Client: An asparagine in a loop of the target, the growth inhibitor PemK from Arcobacteraceae, takes hydrogen bonds from every CDR loop of my nanobody.

The target is: MNILQYNIYTFNSENSEEMIYAVVLSPNEMNEVLKTVIVAPLCNQCDITPTTFLIDDITRVRLDQITTIEKINVDNYIAKINDSQIQKIKNTLDEMLIK

The starting nanobody is: QVQLQESGGGLVQAGGSLRLSCATSTHISSLKAVAWFRQAPGKEREFVAVLTNILSVTDYANSVKNRFTISRDNAKNTVYLQMNSLKPEDTAVYYCAARNYYPRSYSEETFKNWGQGTQVTVSS

Consultant: That is the target's Asn44, numbering sequentially along each chain rather than by an antibody scheme. All the structures and effects here are computed predictions about the interface, and none is measured. Each trial is compared with the baseline, the best design so far.

Client: The first trial changes the binder's Asn53 to Asp. This CDR2 residue rests on the target's Ile58 and bonds to Asn44 through its backbone. Gain, loss or neutral?

Consultant: A predicted loss. The variant has no reliable pose, but the new negative charge may sit badly near the target's Asp57.

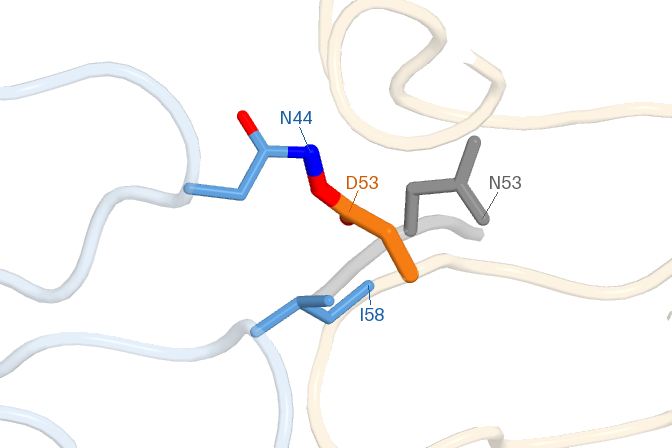
Asn53 to Asp near the target's Asn44 and Ile58, with the old side chain gray, the new one orange and target residues blue. In every panel, a dashed line is a polar contact in that particular model; the discussion ignores those that don't recur across predictions.

Client: In CDR3, Arg104 hydrogen-bonds to the target's Asn12 and lies against Ser16 and Met19. Is Arg104 to Asn likely to reinforce the interaction?

Consultant: No, it is predicted to undermine it, and the pose becomes uncertain. Asparagine probably lacks the reach and charge that suit arginine here.

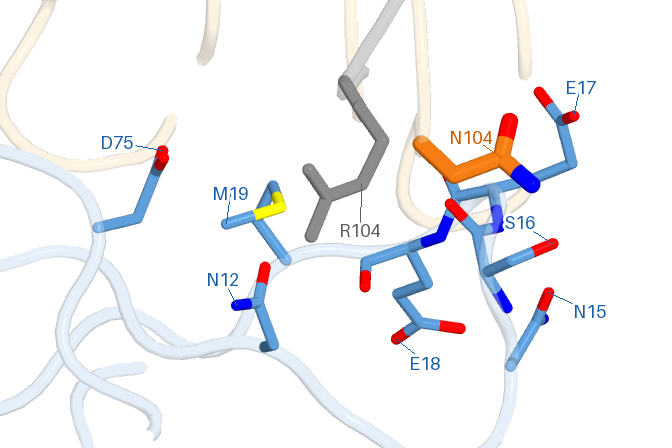
Arg104 to Asn, laid onto the earlier design's pose, with target residues including Asn12, Ser16, Met19 and Asp75.

Client: Would Ile28 to Leu with Ser30 to Thr, both in CDR1, bind any differently? Ile28 has no consistent contact, while Ser30's backbone bonds to the target's Gln45.

Consultant: Yes, more weakly in the prediction. The loop's shape may be disturbed, but without a dependable pose I cannot blame either mutation.

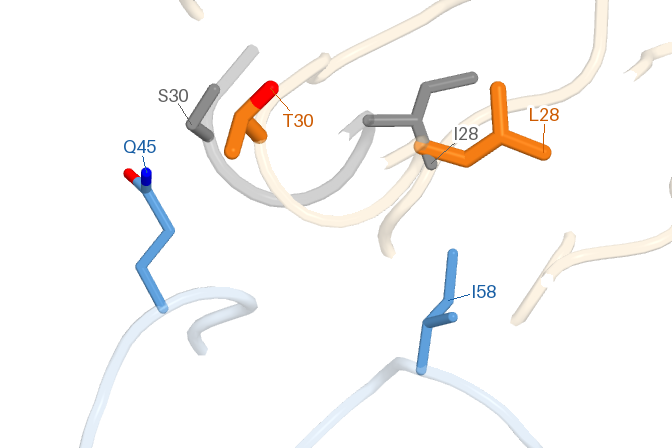
Ile28 to Leu and Ser30 to Thr, with the target's Gln45 and Ile58.

Client: CDR2's Leu55 nestles against the target's Ile8, Leu42 and Thr59, with a backbone bond to Thr59. How would you label Leu55 to Ile?

Consultant: Neutral, as modelled, so leucine stays. Isoleucine keeps those contacts and, along with the binder's Val57, reaches the target's Ile78, while Ser30 loses its bond to Gln45. This hydrophobic patch seems to accept either isomer.

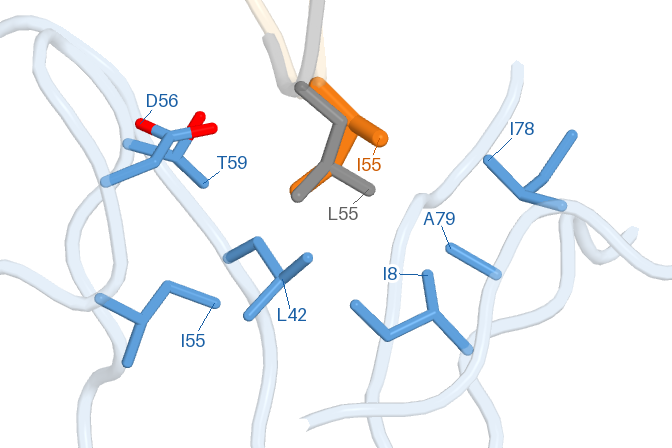
Leu55 to Ile, with target residues including Ile8, Leu42, Thr59 and Ile78.

Client: The binder's neighbouring Ser56 only grazes the target's Asp57. Does Ser56 to Arg strengthen the interaction?

Consultant: No, it is expected to weaken it. No trustworthy pose emerges, and arginine may be too bulky here despite the complementary charge.

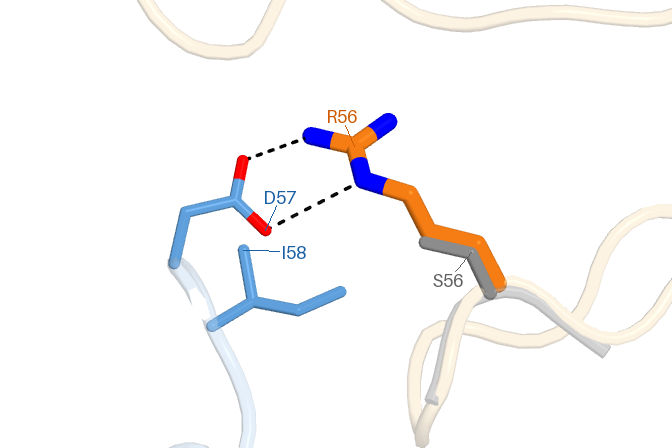
Ser56 to Arg beside the target's Asp57 and Ile58.

Client: Would Ile54 to Thr with Tyr102 to Ile change binding? Ile54 in CDR2 sits against the target's Tyr21, Leu42, Cys43 and Thr59. Tyr102 in CDR3 pairs backbones with Met19, leans on Tyr21 and hydrogen-bonds to Asn44.

Consultant: Yes, predicted binding is weaker, and the pose is unsettled. Threonine is less hydrophobic and isoleucine lacks tyrosine's ring and hydroxyl, so either could be responsible.

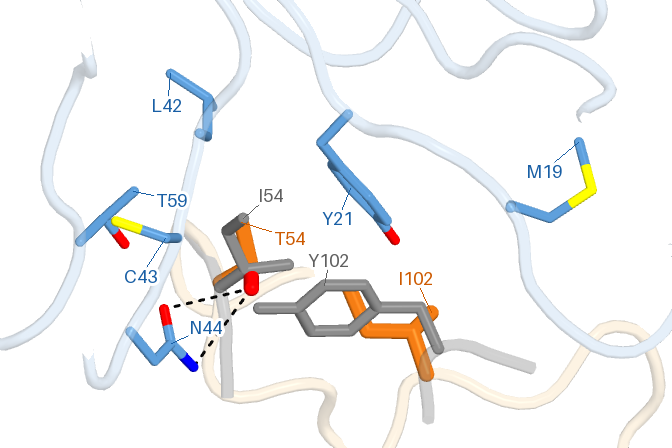
Ile54 to Thr and Tyr102 to Ile, with target residues including Met19, Tyr21, Leu42 and Asn44.

Client: Next come Ser30 to Gly and Asn53 to Glu, whose original backbones bond to the target's Gln45 and Asn44 respectively. Gain, loss or neutral?

Consultant: A computed loss, with no convincing pose. It fits the earlier trouble with an acid at binder position 53, though glycine could also loosen CDR1.

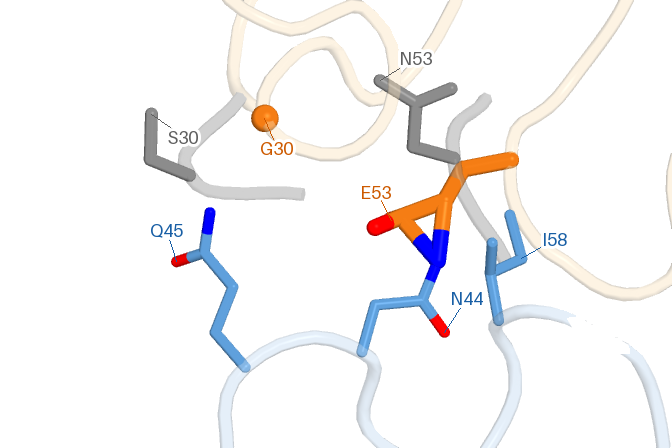
Ser30 to Gly and Asn53 to Glu near the target's Asn44, Gln45 and Ile58.

Client: CDR1's Leu31 bonds to the target's Asn44 through its backbone, and CDR2's Val57 just brushes Tyr21 and Ile78. Is Leu31 to Ser with Val57 to Leu likely to reinforce binding?

Consultant: Yes, the prediction improves, and both mutations enter the baseline. Ser31 keeps the backbone bond, while Leu57 settles against the target's Tyr21 and Ile78. Leucine's extra reach is a plausible reason, but the two effects cannot be separated.

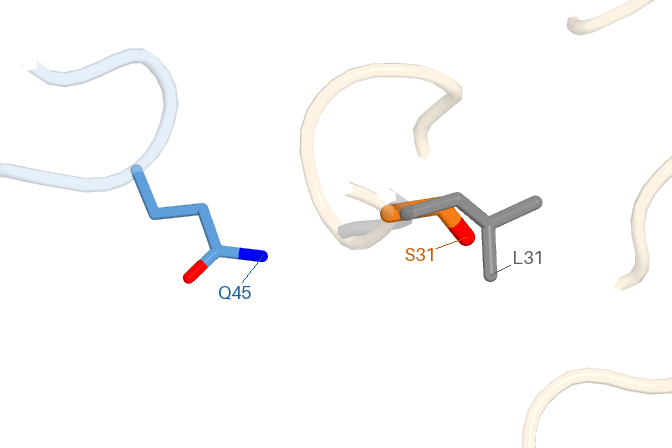
Leu31 to Ser beside the target's Gln45.

Client: Ser29 in CDR1 makes backbone bonds to the target's Asn44 and Gln45 and touches Ile58. Would Ser29 to His bind any differently?

Consultant: Essentially no differently, as modelled, so serine remains. Histidine keeps the same contacts, and its ring apparently adds little.

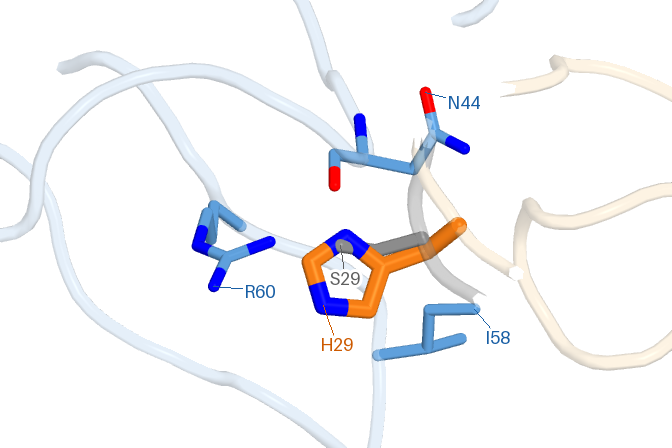
Ser29 to His with the target's Asn44, Ile58 and Arg60.

Client: And your label for Ser29 to Thr, starting from those same contacts?

Consultant: A predicted gain, and Thr29 joins the baseline. Its partners are unchanged and the binder's Asn53 slips off the target's Ile58, so the contacts do not explain it. Threonine's branched side chain might steady the loop.

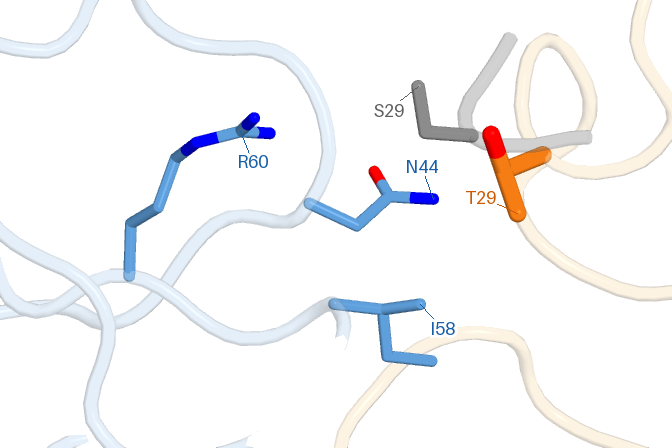
Ser29 to Thr with the target's Asn44, Ile58 and Arg60.

Client: CDR3's Pro103 hardly meets the target's Glu17 and Met19. Is Pro103 to Arg likely to reinforce the interaction?

Consultant: Yes, the predicted improvement is large, and it is carried forward. Arg103 lies against the target's Glu17 and forms a salt bridge with it. The binder's Arg104 gains a salt bridge to Asp75 while losing bonds to the backbone of Ser16 and Glu17, and Tyr101 leaves Glu17. That rearrangement suggests removing proline's constraint may matter, apart from any charge.

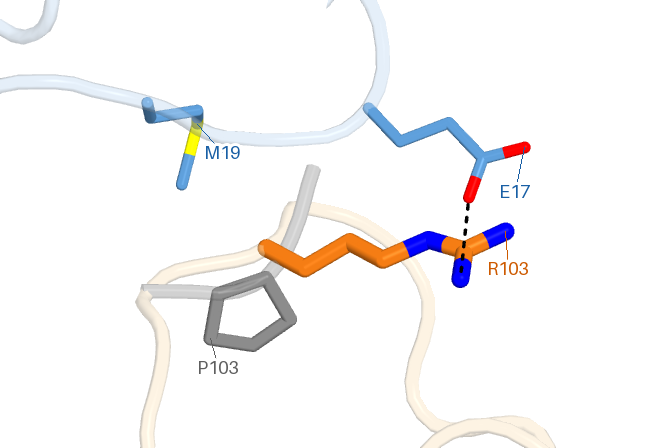
Pro103 to Arg with the target's Glu17 and Met19.

Client: Back to the binder's Ile54, among the target's Tyr21, Leu42, Cys43 and Thr59. Would Ile54 to Tyr change binding?

Consultant: Yes, it is predicted to be far weaker, with no credible pose. The space probably fits a compact hydrophobic side chain and cannot take the ring.

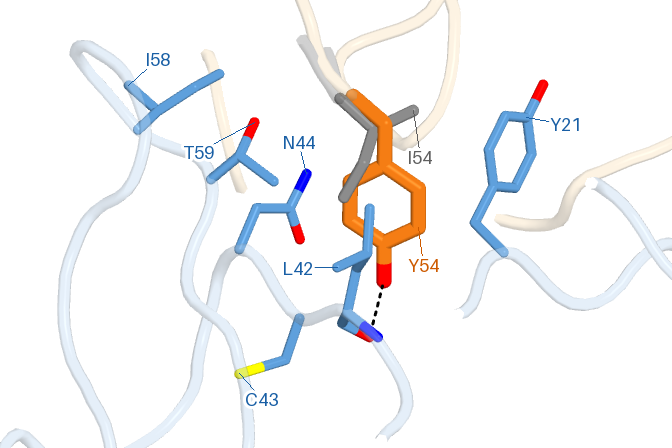
Ile54 to Tyr, with target residues including Tyr21, Leu42, Cys43 and Thr59.

Client: The binder's Ser31 contacts the target's Asn44 through a backbone bond. Is Ser31 to Gly a gain, a loss or neutral?

Consultant: A large predicted loss. That bond survives and the binder's Lys32 gains one to Asn44, but Tyr102 loses its own. Glycine may make CDR1 too flexible to keep this network in order.

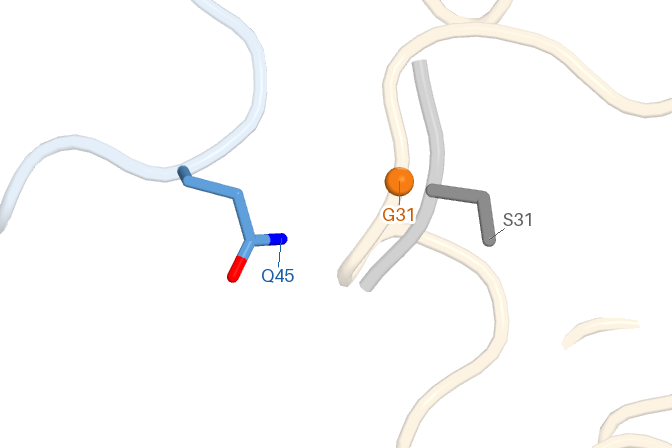
Ser31 to Gly beside the target's Gln45.

Client: The binder's Ser56 now skims the target's Asp57 and Ile58. Is Ser56 to His likely to strengthen the interaction?

Consultant: No, the modelled interaction is weaker. Yet histidine hydrogen-bonds to Asp57 and rests on Ile58, and the binder's Leu55 picks up the target's Leu42. These contacts do not account for the result, although with arginine also faring worse, a small residue seems preferred.

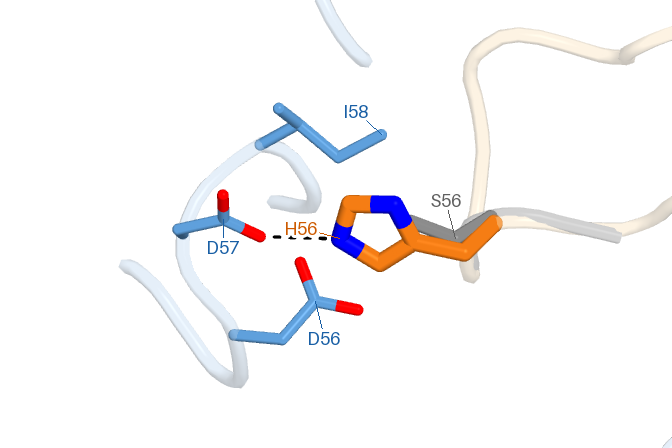
Ser56 to His with the target's Asp56, Asp57 and Ile58.

Client: CDR1's Lys32 scarcely reaches the target's Glu18, Asn44 and Gln45, while CDR3's Tyr101 lies on Glu18. Would Lys32 to Arg with Tyr101 to Leu bind differently?

Consultant: Essentially no differently in the prediction, so the baseline stands. Arg32 forms a salt bridge with the target's Glu18, Leu101 still covers that residue, and Tyr102 adds a backbone bond to it. These additions may be worth little, or may offset losing the ring.

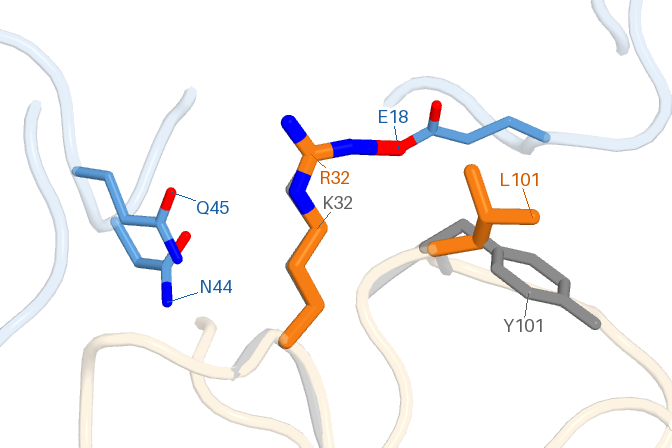
Lys32 to Arg and Tyr101 to Leu with the target's Glu18, Asn44 and Gln45.

Client: The binder's Leu57 sits against the target's Tyr21 and Ile78. How do you label Leu57 to Trp?

Consultant: A large computed loss. Tryptophan keeps Ile78 but loses Tyr21, and neither a salt bridge from the binder's Lys32 to Glu18 nor Leu55 touching Leu42 compensates. The indole is probably too big to fit against both residues.

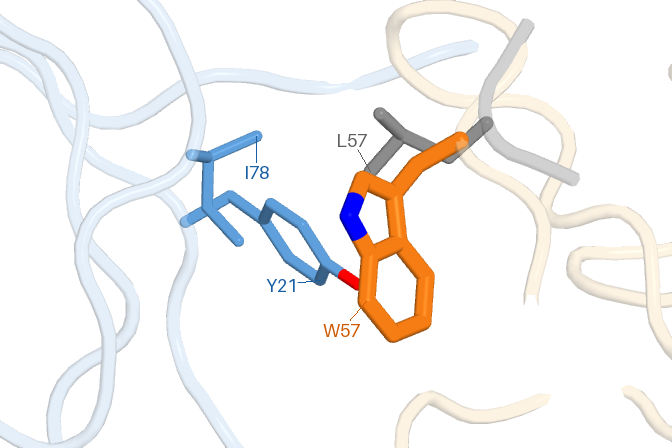
Leu57 to Trp with the target's Tyr21 and Ile78.

Client: Is Lys32 to Tyr with Tyr102 to Phe likely to reinforce binding? Lys32 has only glancing contacts with the target's Glu18, Asn44 and Gln45. Tyr102 pairs backbones with Met19, lies against Met19 and Tyr21, and hydrogen-bonds to Asn44.

Consultant: No, predicted binding is badly undermined. Tyr32 finds no lasting contact. Phe102 keeps the backbone pairing and Tyr21, but touches Asn44 without a hydrogen bond. The binder's Thr29 also lets go of Asn44 and Ile58, and Ser30 of Gln45. The missing hydroxyl is a suspect, but Tyr32 could equally be displacing CDR1.

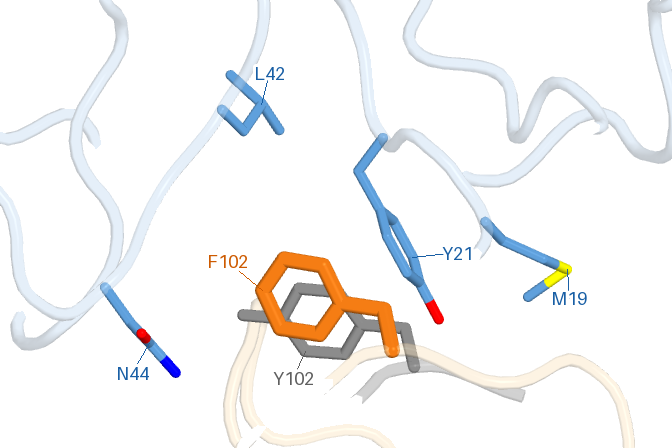
Tyr102 to Phe with the target's Met19, Tyr21, Leu42 and Asn44.

Client: Would Thr29 to Val with Leu55 to Phe make a difference? Thr29 touches the target's Ile58 and makes backbone bonds to Asn44 and Gln45. Leu55 contacts Ile8 and Thr59, with a backbone bond to the latter.

Consultant: Yes, the expected binding is much weaker. Val29 loses the Gln45 bond, while Phe55 keeps leucine's contacts and spreads onto the target's Ile55 and Asp56. The binder's Ile54 loses Cys43, and Tyr102 its bond to Asn44. The ring may shift CDR2, or threonine's hydroxyl may be missed; this pair cannot tell us which.

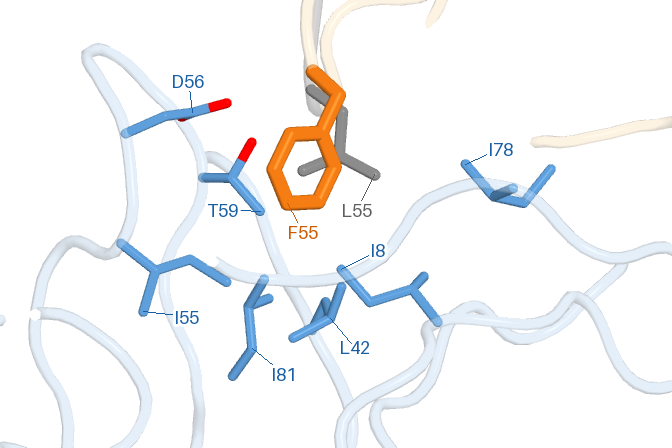
Leu55 to Phe, with target residues including Ile8, Ile55, Asp56 and Thr59.

Client: The binder's Arg103 lies along the target's Glu17 and forms a salt bridge with it. Is Arg103 to Ser a gain, a loss or neutral?

Consultant: Neutral in the prediction, so arginine is kept. Serine hydrogen-bonds to Glu17's backbone, the binder's Tyr101 returns to Glu17, and Lys32 bonds to Asn44. The salt bridge thus looks dispensable, and the earlier gain may owe more to replacing proline.

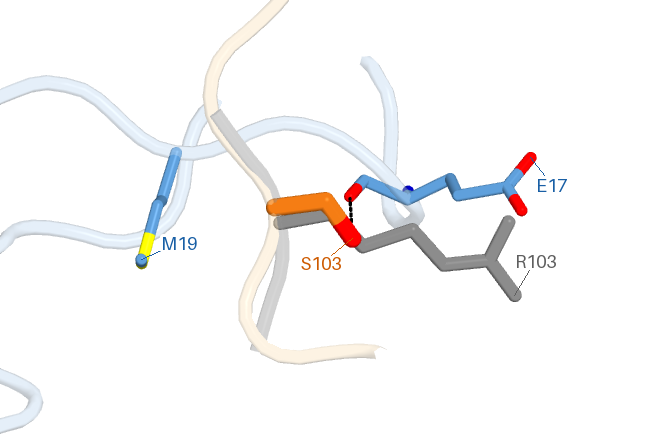
Arg103 to Ser with the target's Glu17 and Met19.

Client: Which design is best overall?

Consultant: The one carrying Ser29 to Thr, Leu31 to Ser, Val57 to Leu and Pro103 to Arg. It is predicted to bind far better than the start, with a confidently modelled interface.

Its sequence is: QVQLQESGGGLVQAGGSLRLSCATSTHITSSKAVAWFRQAPGKEREFVAVLTNILSLTDYANSVKNRFTISRDNAKNTVYLQMNSLKPEDTAVYYCAARNYYRRSYSEETFKNWGQGTQVTVSS

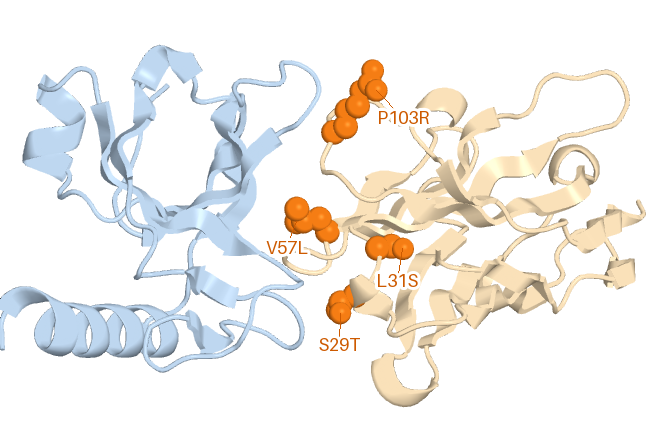
The whole final complex, with the target pale blue, the binder pale orange and the side chains that differ from the start as orange spheres.

Client: So what does this target want from a binder?

Consultant: The predictions favor backbone hydrogen bonds from binder positions 29 to 31 and 53 to the target's Asn44 and Gln45. Threonine does best at 29, with serine at 30 and 31 and asparagine at 53. Avoid glycine at 31 and acids at 53.

On the hydrophobic patch around the target's Ile8, Tyr21, Leu42 and Ile78, they favor aliphatic side chains: isoleucine at binder position 54, leucine or isoleucine at 55, and leucine at 57. Aromatics fare much worse at 54 and 57, and possibly at 55, where the evidence comes from a paired mutation. Position 56 is best left small. The framework's Arg72 and Asn74 hold the target's Asp57, though neither is varied.

In CDR3, the predictions favor keeping Tyr102, which links the target's Met19, Tyr21 and Asn44, although it is only ever changed alongside another residue. They also favor arginine at 104, reaching the target's Asn12 and Asp75, and arginine or serine rather than proline at 103. Avoid adding bulk merely to gain contacts, since a new hydrogen bond or salt bridge does not reliably improve predicted binding here.